Side-chain substitutions in a minibinder against the ppk18 response regulatory domain

The target was the response regulatory domain of the Schizosaccharomyces pombe serine/threonine-protein kinase ppk18: KALICVSKLNLFSELIKLLKSYKFQVSIVTDEDKMLRTLMADEKFSIIFLQLDLTRVSGVSILKIVRSSNCANRNTPAIALTPTRIDINAAIPRMFDGRLYLPINAFLLRGYIARLC

The starting design was a 94-residue minibinder: SRGERRKRMLAFLEKIAYGSDDPEEAARTLLRILRKEKDSFIRIVAVYLILYNISRVKDKRVRKRLIRDLQRLTSRSKKLRKIVRKHARRYEND

A model of the two together, with the target as the first chain:
Amino acid sequence: KALICVSKLNLFSELIKLLKSYKFQVSIVTDEDKMLRTLMADEKFSIIFLQLDLTRVSGVSILKIVRSSNCANRNTPAIALTPTRIDINAAIPRMFDGRLYLPINAFLLRGYIARLC
Amino acid sequence: SRGERRKRMLAFLEKIAYGSDDPEEAARTLLRILRKEKDSFIRIVAVYLILYNISRVKDKRVRKRLIRDLQRLTSRSKKLRKIVRKHARRYEND
């Protein structure tokens, strides 16, 4: 089961389609207030796709809290979503297991799934 | 804007929570911020960062006091009470 945390769902419709074609159950959270609670709940996901540039929070801040907590998703693989190619490398590579830009590179996505799930 | 305030406050909370060698002091500072903060999302983040720092306190009696203080500050919010109740058990028995 995959979790997608994004503020504007329409920008990531291709990601959703690709994940469904790979037979994932896809859960989507667009409410930034719910993103952290969803990750901290008892449901463990196989992989997380988390937008970095959210409107009210940073995706980095959300993941940092999850990784520092004793919760089911503490070690769940996390892929950073950035809608444009922005060099935000200094904080991101250590926390996230990978990164995807728009348009979604299907080959790269399959690689993450194969390695991390 | 409200989004910008949230981002600035989150950065501030993270500096307190992750930047201190004294988890008890960090937790108490975060508790003081939580007491005054009205934004529901910032309050949720503060609760998790307080719990993080409580987990780093070695003295069991200090952990119990900090948990009690957190419970008091979150008692009027059903959502926050749930978070505290769920996670406090993990730290009481260490």

The site combined two helical stretches of the target, Glu32 to Met40 and Ser61 to Ser68, with nearby loops, notably Leu54 to Ser58. Leu36, Met40, Val57 and Ile65 offered hydrophobic surface among charged residues such as Asp33, Arg37, Arg56 and Lys64. All structures and binding outcomes here were computed, with no affinity measurements behind them. Each candidate was made from, and compared with, the best design up to that point, called the working design.

1. The binder bearing Ile44Leu/Leu49Tyr was predicted to stick to the target far better than the starting design, which had no reliable binding pose. Both positions lay in binder helix 3. Leu44 rested against target Asp33, Leu36 and Arg37, while Tyr49 met target Ile65. Covering hydrophobic surface on both target helices plausibly helped, though the contributions of the two substitutions were not separated. This candidate became the working design.

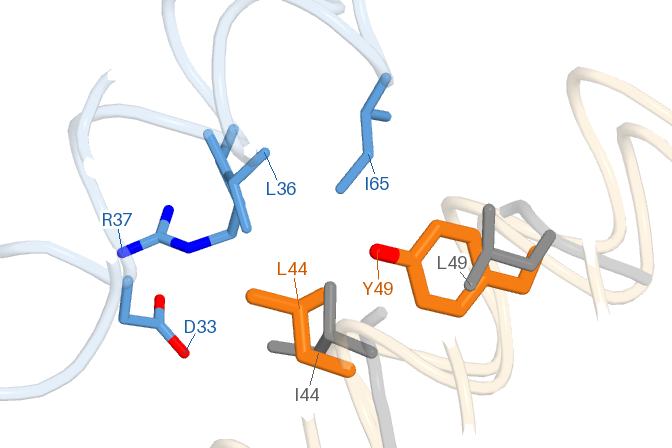
Ile44Leu/Leu49Tyr near target Asp33, Leu36, Arg37 and Ile65, with old side chains in gray, new ones in orange and target residues in blue. In every panel, a dashed line is a polar contact in that particular model; the text goes by what most predictions agree on, which may be fewer bonds.

2. Given Leu10Ile, the candidate was expected to fall short of the working design in binding. Either side chain at this helix 1 position touched target Val57, and binder Lys7 gained contact with target Arg56 and a hydrogen bond to the Leu54 backbone. These contacts did not explain the decline. Leu10 stayed.

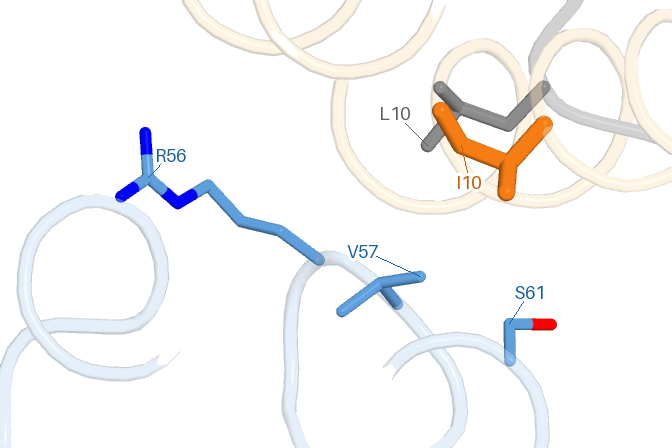
Leu10Ile beside target Arg56, Val57 and Ser61.

3. Tyr49Phe was a predicted loser for binding, by a wide margin. Tyr49 had lain against target Ile65, but with phenylalanine the binder could not be placed reliably. The two residues differ only by a hydroxyl, so that group appeared to matter, although no hydrogen bond to the target accounted for it. Tyr49 was retained.

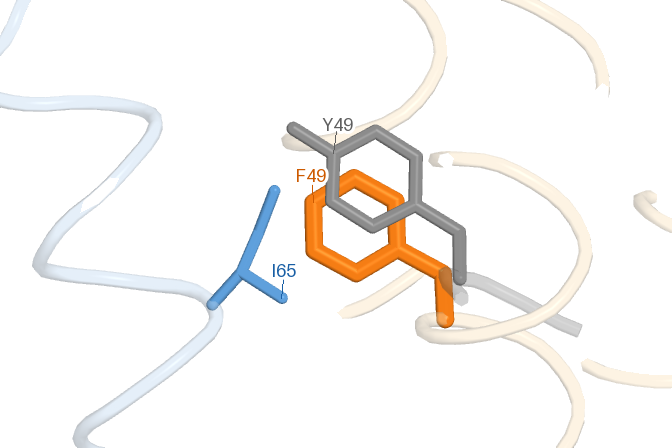
Tyr49Phe with target Ile65.

4. There was reason to expect that Tyr18Asp/Lys79Glu made binding much weaker. In helix 1, Tyr18 had touched target Lys64 and hydrogen-bonded to Ser68; Asp18 instead formed a salt bridge with Lys64. In helix 5, Glu79 paired with target Arg37, removing a close approach of like charges but giving up the bridge from Lys79 to target Asp33. Binder Glu14 also lost its hydrogen bond to target Ser61, and binder Phe41 lost contact with target Glu32 and Arg56. The new charge pairs apparently could not repay the lost packing and hydrogen bonds, and neither substitution was kept.

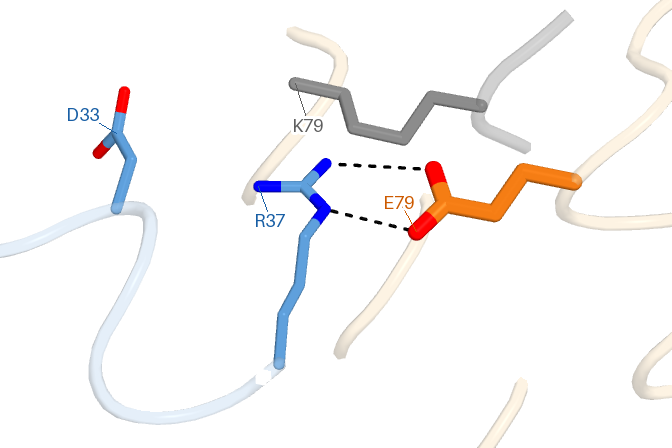
Lys79Glu near target Asp33 and Arg37.

5. Arg6Ala was predicted to render the binder more potent at binding than the working design. This helix 1 position touched target Arg56 before and after, so alanine may have helped by removing a positive charge near another. Binder Lys7 gained contact with target Arg56, and binder Tyr48 with target Leu36. Some contacts disappeared, including a salt bridge from binder Glu14 to target Lys64. Ala6 was carried forward.

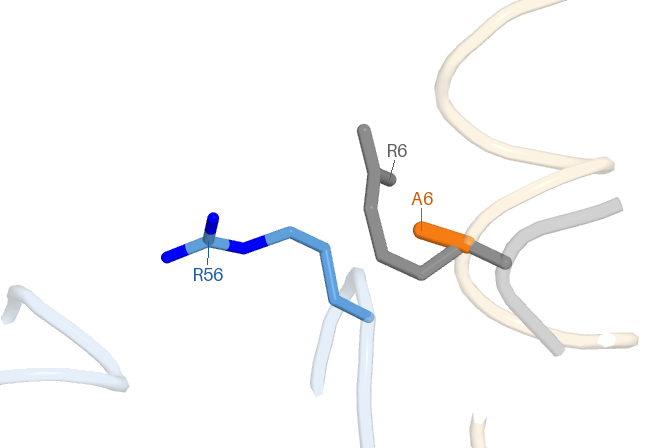
Arg6Ala next to target Arg56.

6. The binder bearing Glu14Ala was predicted to stick far worse than the working design. Glu14, in helix 1, had hydrogen-bonded to target Ser61, which an alanine side chain cannot do, and the candidate had no dependable pose. That polar contact probably helped position the helix. Glu14 remained.

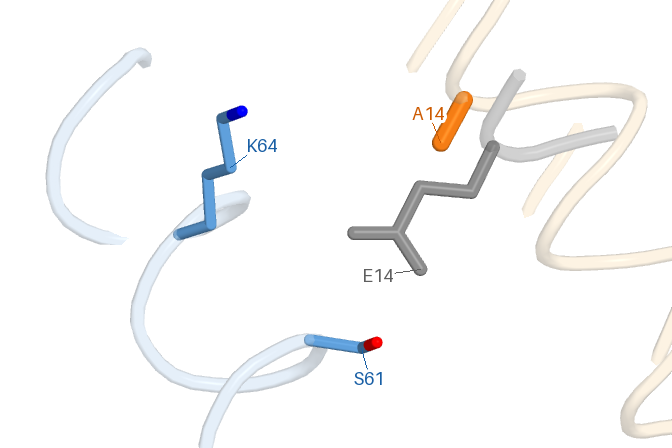
Glu14Ala with target Ser61 and Lys64.

7. Given Phe41His, the candidate was expected to fall far short of the working design in binding. From helix 3, Phe41 had spanned target Glu32 and Asp33 on one side and Arg56 and Val57 on the other. With histidine, no convincing complex emerged. Its smaller, more polar ring presumably filled this space poorly, and Phe41 stayed.

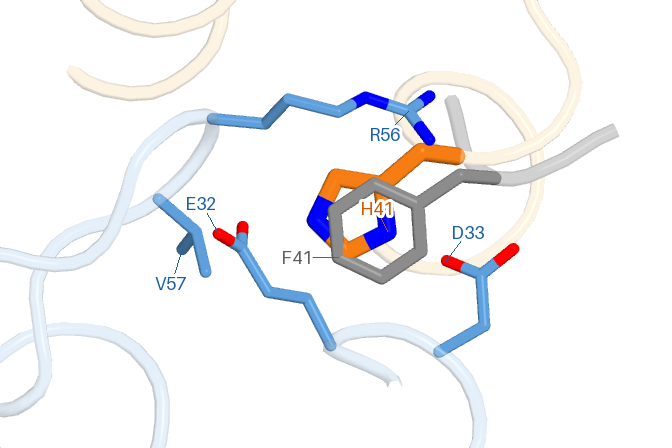
Phe41His among target Glu32, Asp33, Arg56 and Val57.

8. Leu10Ile, now made alongside Ala6, was a predicted winner for binding. Leu10 had touched target Arg56 and Val57, whereas Ile10 touched only Val57. Binder Lys7 again gained a hydrogen bond to the target Leu54 backbone, and this time its own backbone also bonded to that of target Arg56. Since the same substitution had been unfavorable with Arg6 present, the smaller Ala6 may have let helix 1 settle against the loop. Ile10 joined the working design.

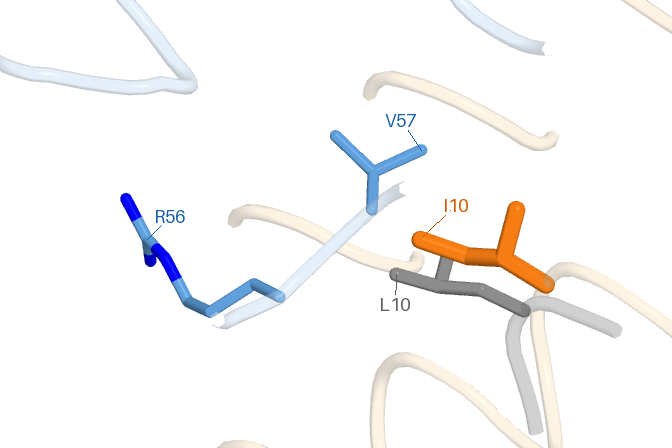
Leu10Ile beside target Arg56 and Val57.

9. There was reason to expect that Ala6Tyr/Ile10Tyr made binding much weaker. The tyrosines still reached target Arg56 and Val57, respectively, but binder Lys7 lost its packing against Arg56 and its hydrogen bonds to the loop backbone. The added bulk may have held helix 1 away from the loop, though neither ring could be blamed alone. The pair was dropped.

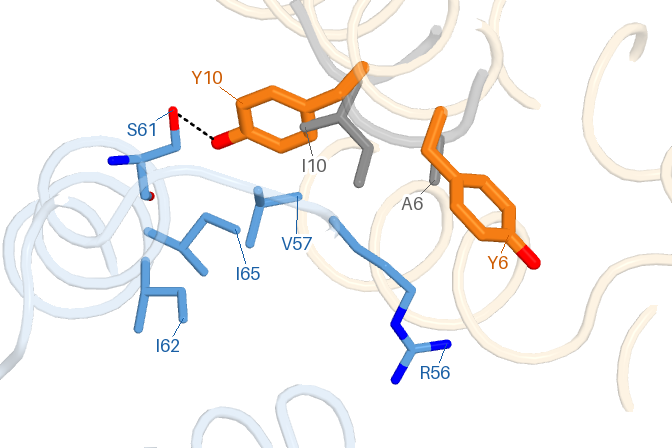
Ala6Tyr/Ile10Tyr near target Arg56, Val57, Ser61, Ile62 and Ile65.

10. Ile10Thr left the binder about equally potent in predicted binding. Threonine preserved the contact with target Val57 and added a hydrogen bond to the Arg56 backbone. It branches at the beta carbon as isoleucine does, and the new bond perhaps offset its smaller hydrophobic surface. The working design kept Ile10.

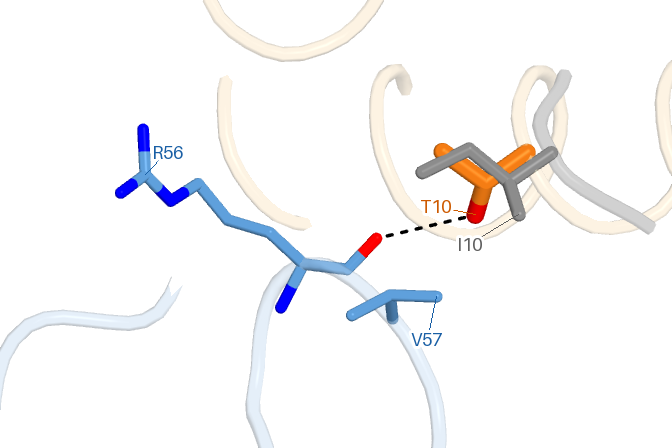
Ile10Thr with target Arg56 and Val57.

11. The binder bearing Tyr48Ile was predicted to stick worse than the working design. Tyr48, in helix 3, had stretched across target Leu36, Met40 and Ile65, while isoleucine reached only Met40. Binder Leu44 also lost contact with target Arg37. Hydrophobic character alone seemed insufficient without the reach of a ring, and Tyr48 was retained.

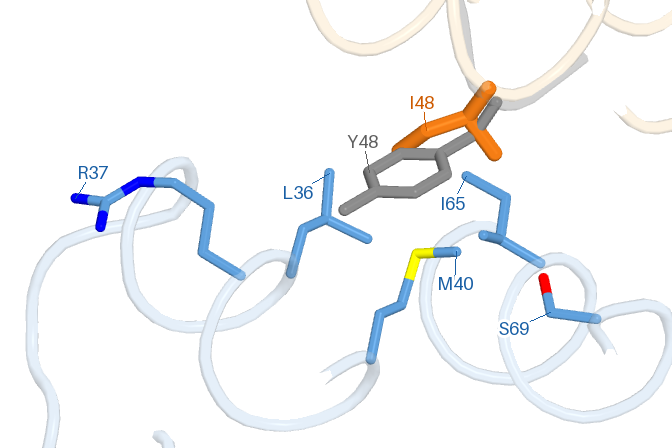
Tyr48Ile near target Leu36, Arg37, Met40 and Ile65.

12. Given Lys7Arg, the candidate was expected to roughly equal the working design in binding. Arginine maintained the hydrogen bonds from helix 1 to the backbone of target Leu54 and Arg56, while exchanging contact with Thr55 and Val57 for Ser58. Either long, positive side chain appeared to suit this loop. Lys7 stayed.

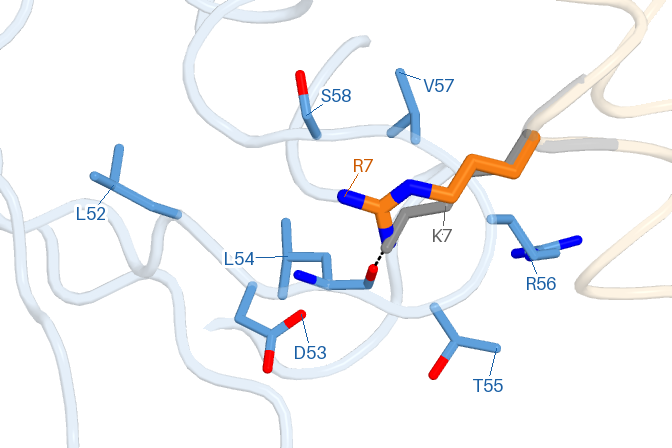
Lys7Arg alongside target residues Leu52 to Ser58.

13. Phe41Tyr was a heavy loser for predicted binding. Tyrosine touched the same target residues as phenylalanine, namely Glu32, Asp33, Arg56 and Val57, so the contacts did not explain the result. One possibility was the cost of burying a hydroxyl without a hydrogen-bond partner. The substitution was discarded.

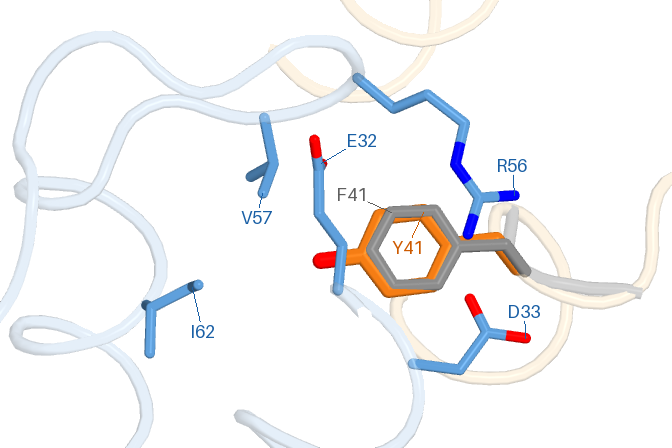
Phe41Tyr among target Glu32, Asp33, Arg56, Val57 and Ile62.

14. There was reason to expect that Ile10Asp/Tyr18Asn made binding much weaker. Ile10 had covered target Val57, and Tyr18 had engaged target Lys64 and Ser68; after the change, the binder's placement became uncertain. Short polar side chains probably deprived helix 1 of useful packing, but either substitution could have dominated. Neither was carried forward.

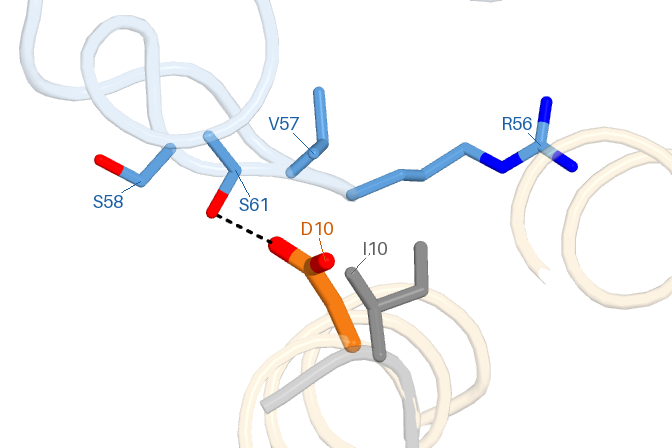
Ile10Asp near target Arg56, Val57, Ser58 and Ser61.

15. Ile10Arg/Tyr52Ile was predicted to render the binder less potent at binding. Arg10 kept contact with target Val57 and added a hydrogen bond to Ser61. In helix 3, Ile52 touched target Ser68, as tyrosine had, and also Ile65. However, the backbone hydrogen bond between binder Lys7 and target Arg56 disappeared. A long residue at position 10 may have disturbed the fit, although the loss of the Tyr52 ring could also have contributed. The working design was unchanged.

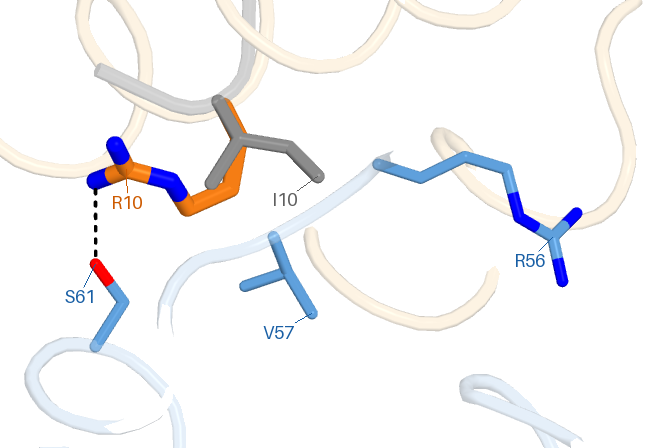
Ile10Arg beside target Arg56, Val57 and Ser61.

16. The binder bearing Tyr48Asp was predicted to stick far worse than the working design. The ring covering target Leu36, Met40 and Ile65 gave way to a short, charged side chain, and no trustworthy pose remained. A carboxylate would be costly to bury against that hydrophobic patch, which may explain why it fared worse than isoleucine. Tyr48 stayed.

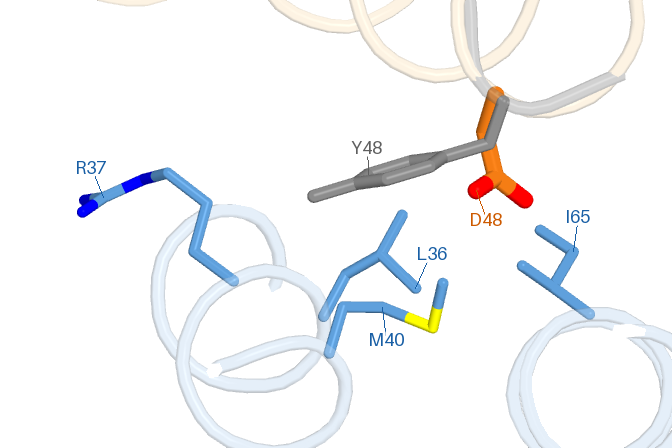
Tyr48Asp, laid onto the earlier design's pose, with target Leu36, Arg37, Met40 and Ile65.

17. Given Phe41Trp, the candidate was expected to roughly match the working design in binding. Tryptophan kept the contacts of phenylalanine, reached target Leu36 and hydrogen-bonded to the Arg56 backbone. In exchange, target Arg56 lost its contact with binder Ala6 and its backbone bond to binder Lys7. These changes may have cancelled. Unlike histidine or tyrosine, tryptophan seemed to offer both a broad hydrophobic face and a polar group that found a partner. Phe41 was kept.

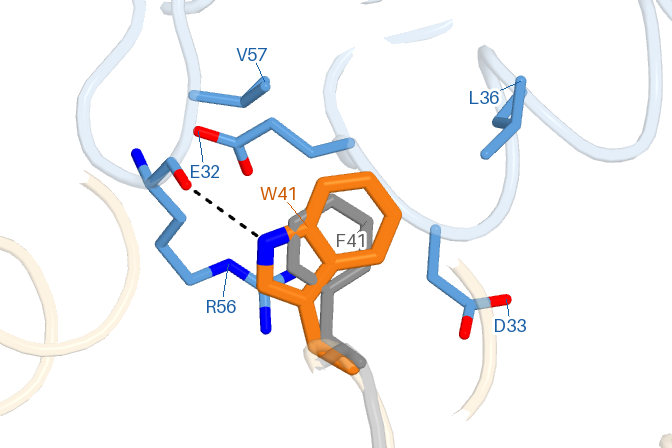
Phe41Trp among target Glu32, Asp33, Leu36, Arg56 and Val57.

18. Arg90Lys was about neutral for predicted binding. Both side chains, in helix 5, only grazed target Asn70, so exchanging one positive residue for another at the rim presumably altered little. Arg90 remained.

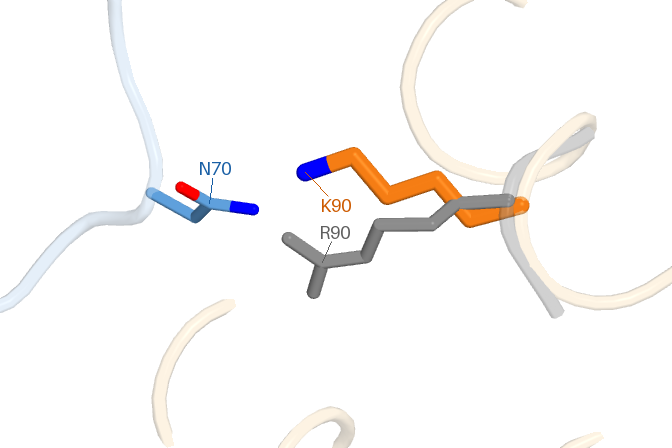
Arg90Lys near target Asn70.

19. There was reason to expect that Tyr48Phe made binding neither appreciably stronger nor weaker. Phenylalanine covered target Leu36, Met40 and Ile65 just as tyrosine had. The ring therefore seemed to do the work here, whereas neighboring position 49 had needed its hydroxyl too. Tyr48 was retained.

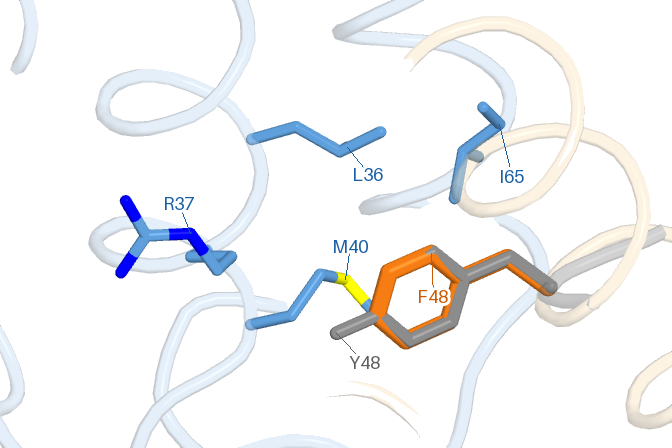
Tyr48Phe with target Leu36, Arg37, Met40 and Ile65.

The best design overall was candidate 8, carrying Arg6Ala/Leu10Ile/Ile44Leu/Leu49Tyr. It had a confidently modelled interface and was predicted to bind far better than the starting design.

Its sequence was: SRGERAKRMIAFLEKIAYGSDDPEEAARTLLRILRKEKDSFIRLVAVYYILYNISRVKDKRVRKRLIRDLQRLTSRSKKLRKIVRKHARRYEND

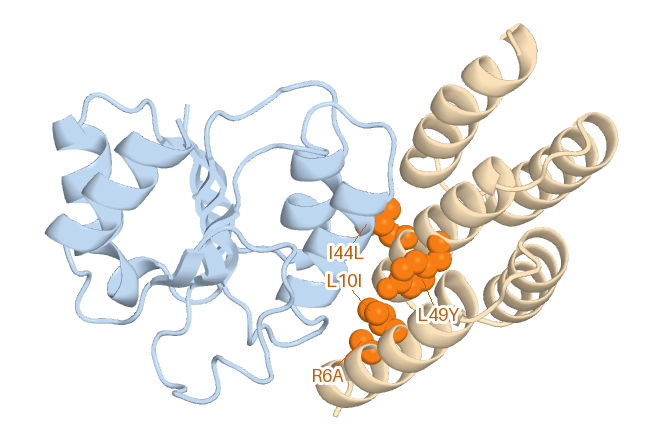
The whole final complex, with the target in pale blue, the binder in pale orange and side chains that differ from the start as orange spheres.

In binder helix 3, the predictions favored a largely aromatic face. Position 41 accepted phenylalanine or tryptophan, and position 48 tyrosine or phenylalanine across target Leu36, Met40 and Ile65. Position 49 favored tyrosine against target Ile65, accompanied by Leu44, whose separate contribution was untested. In helix 5, Lys79 and Lys86 formed salt bridges with target Asp33 and Asp42, respectively, though their value was never isolated, and peripheral position 90 took arginine or lysine.

In binder helix 1, the predictions favored a close fit to the target loop around Arg56: alanine at 6, lysine or arginine at 7 and, once Ala6 was present, beta-branched isoleucine or threonine at 10. They also favored keeping Glu14 for its hydrogen bond to target Ser61 and, on the evidence of paired substitutions only, Tyr18 against target Lys64 and Ser68. They argued against arginine at 6, alanine at 14, histidine or tyrosine at 41, losing the ring at 48 and losing the hydroxyl at 49. Bulky or charged residues at 10 also looked best avoided, although each was tried only alongside another substitution.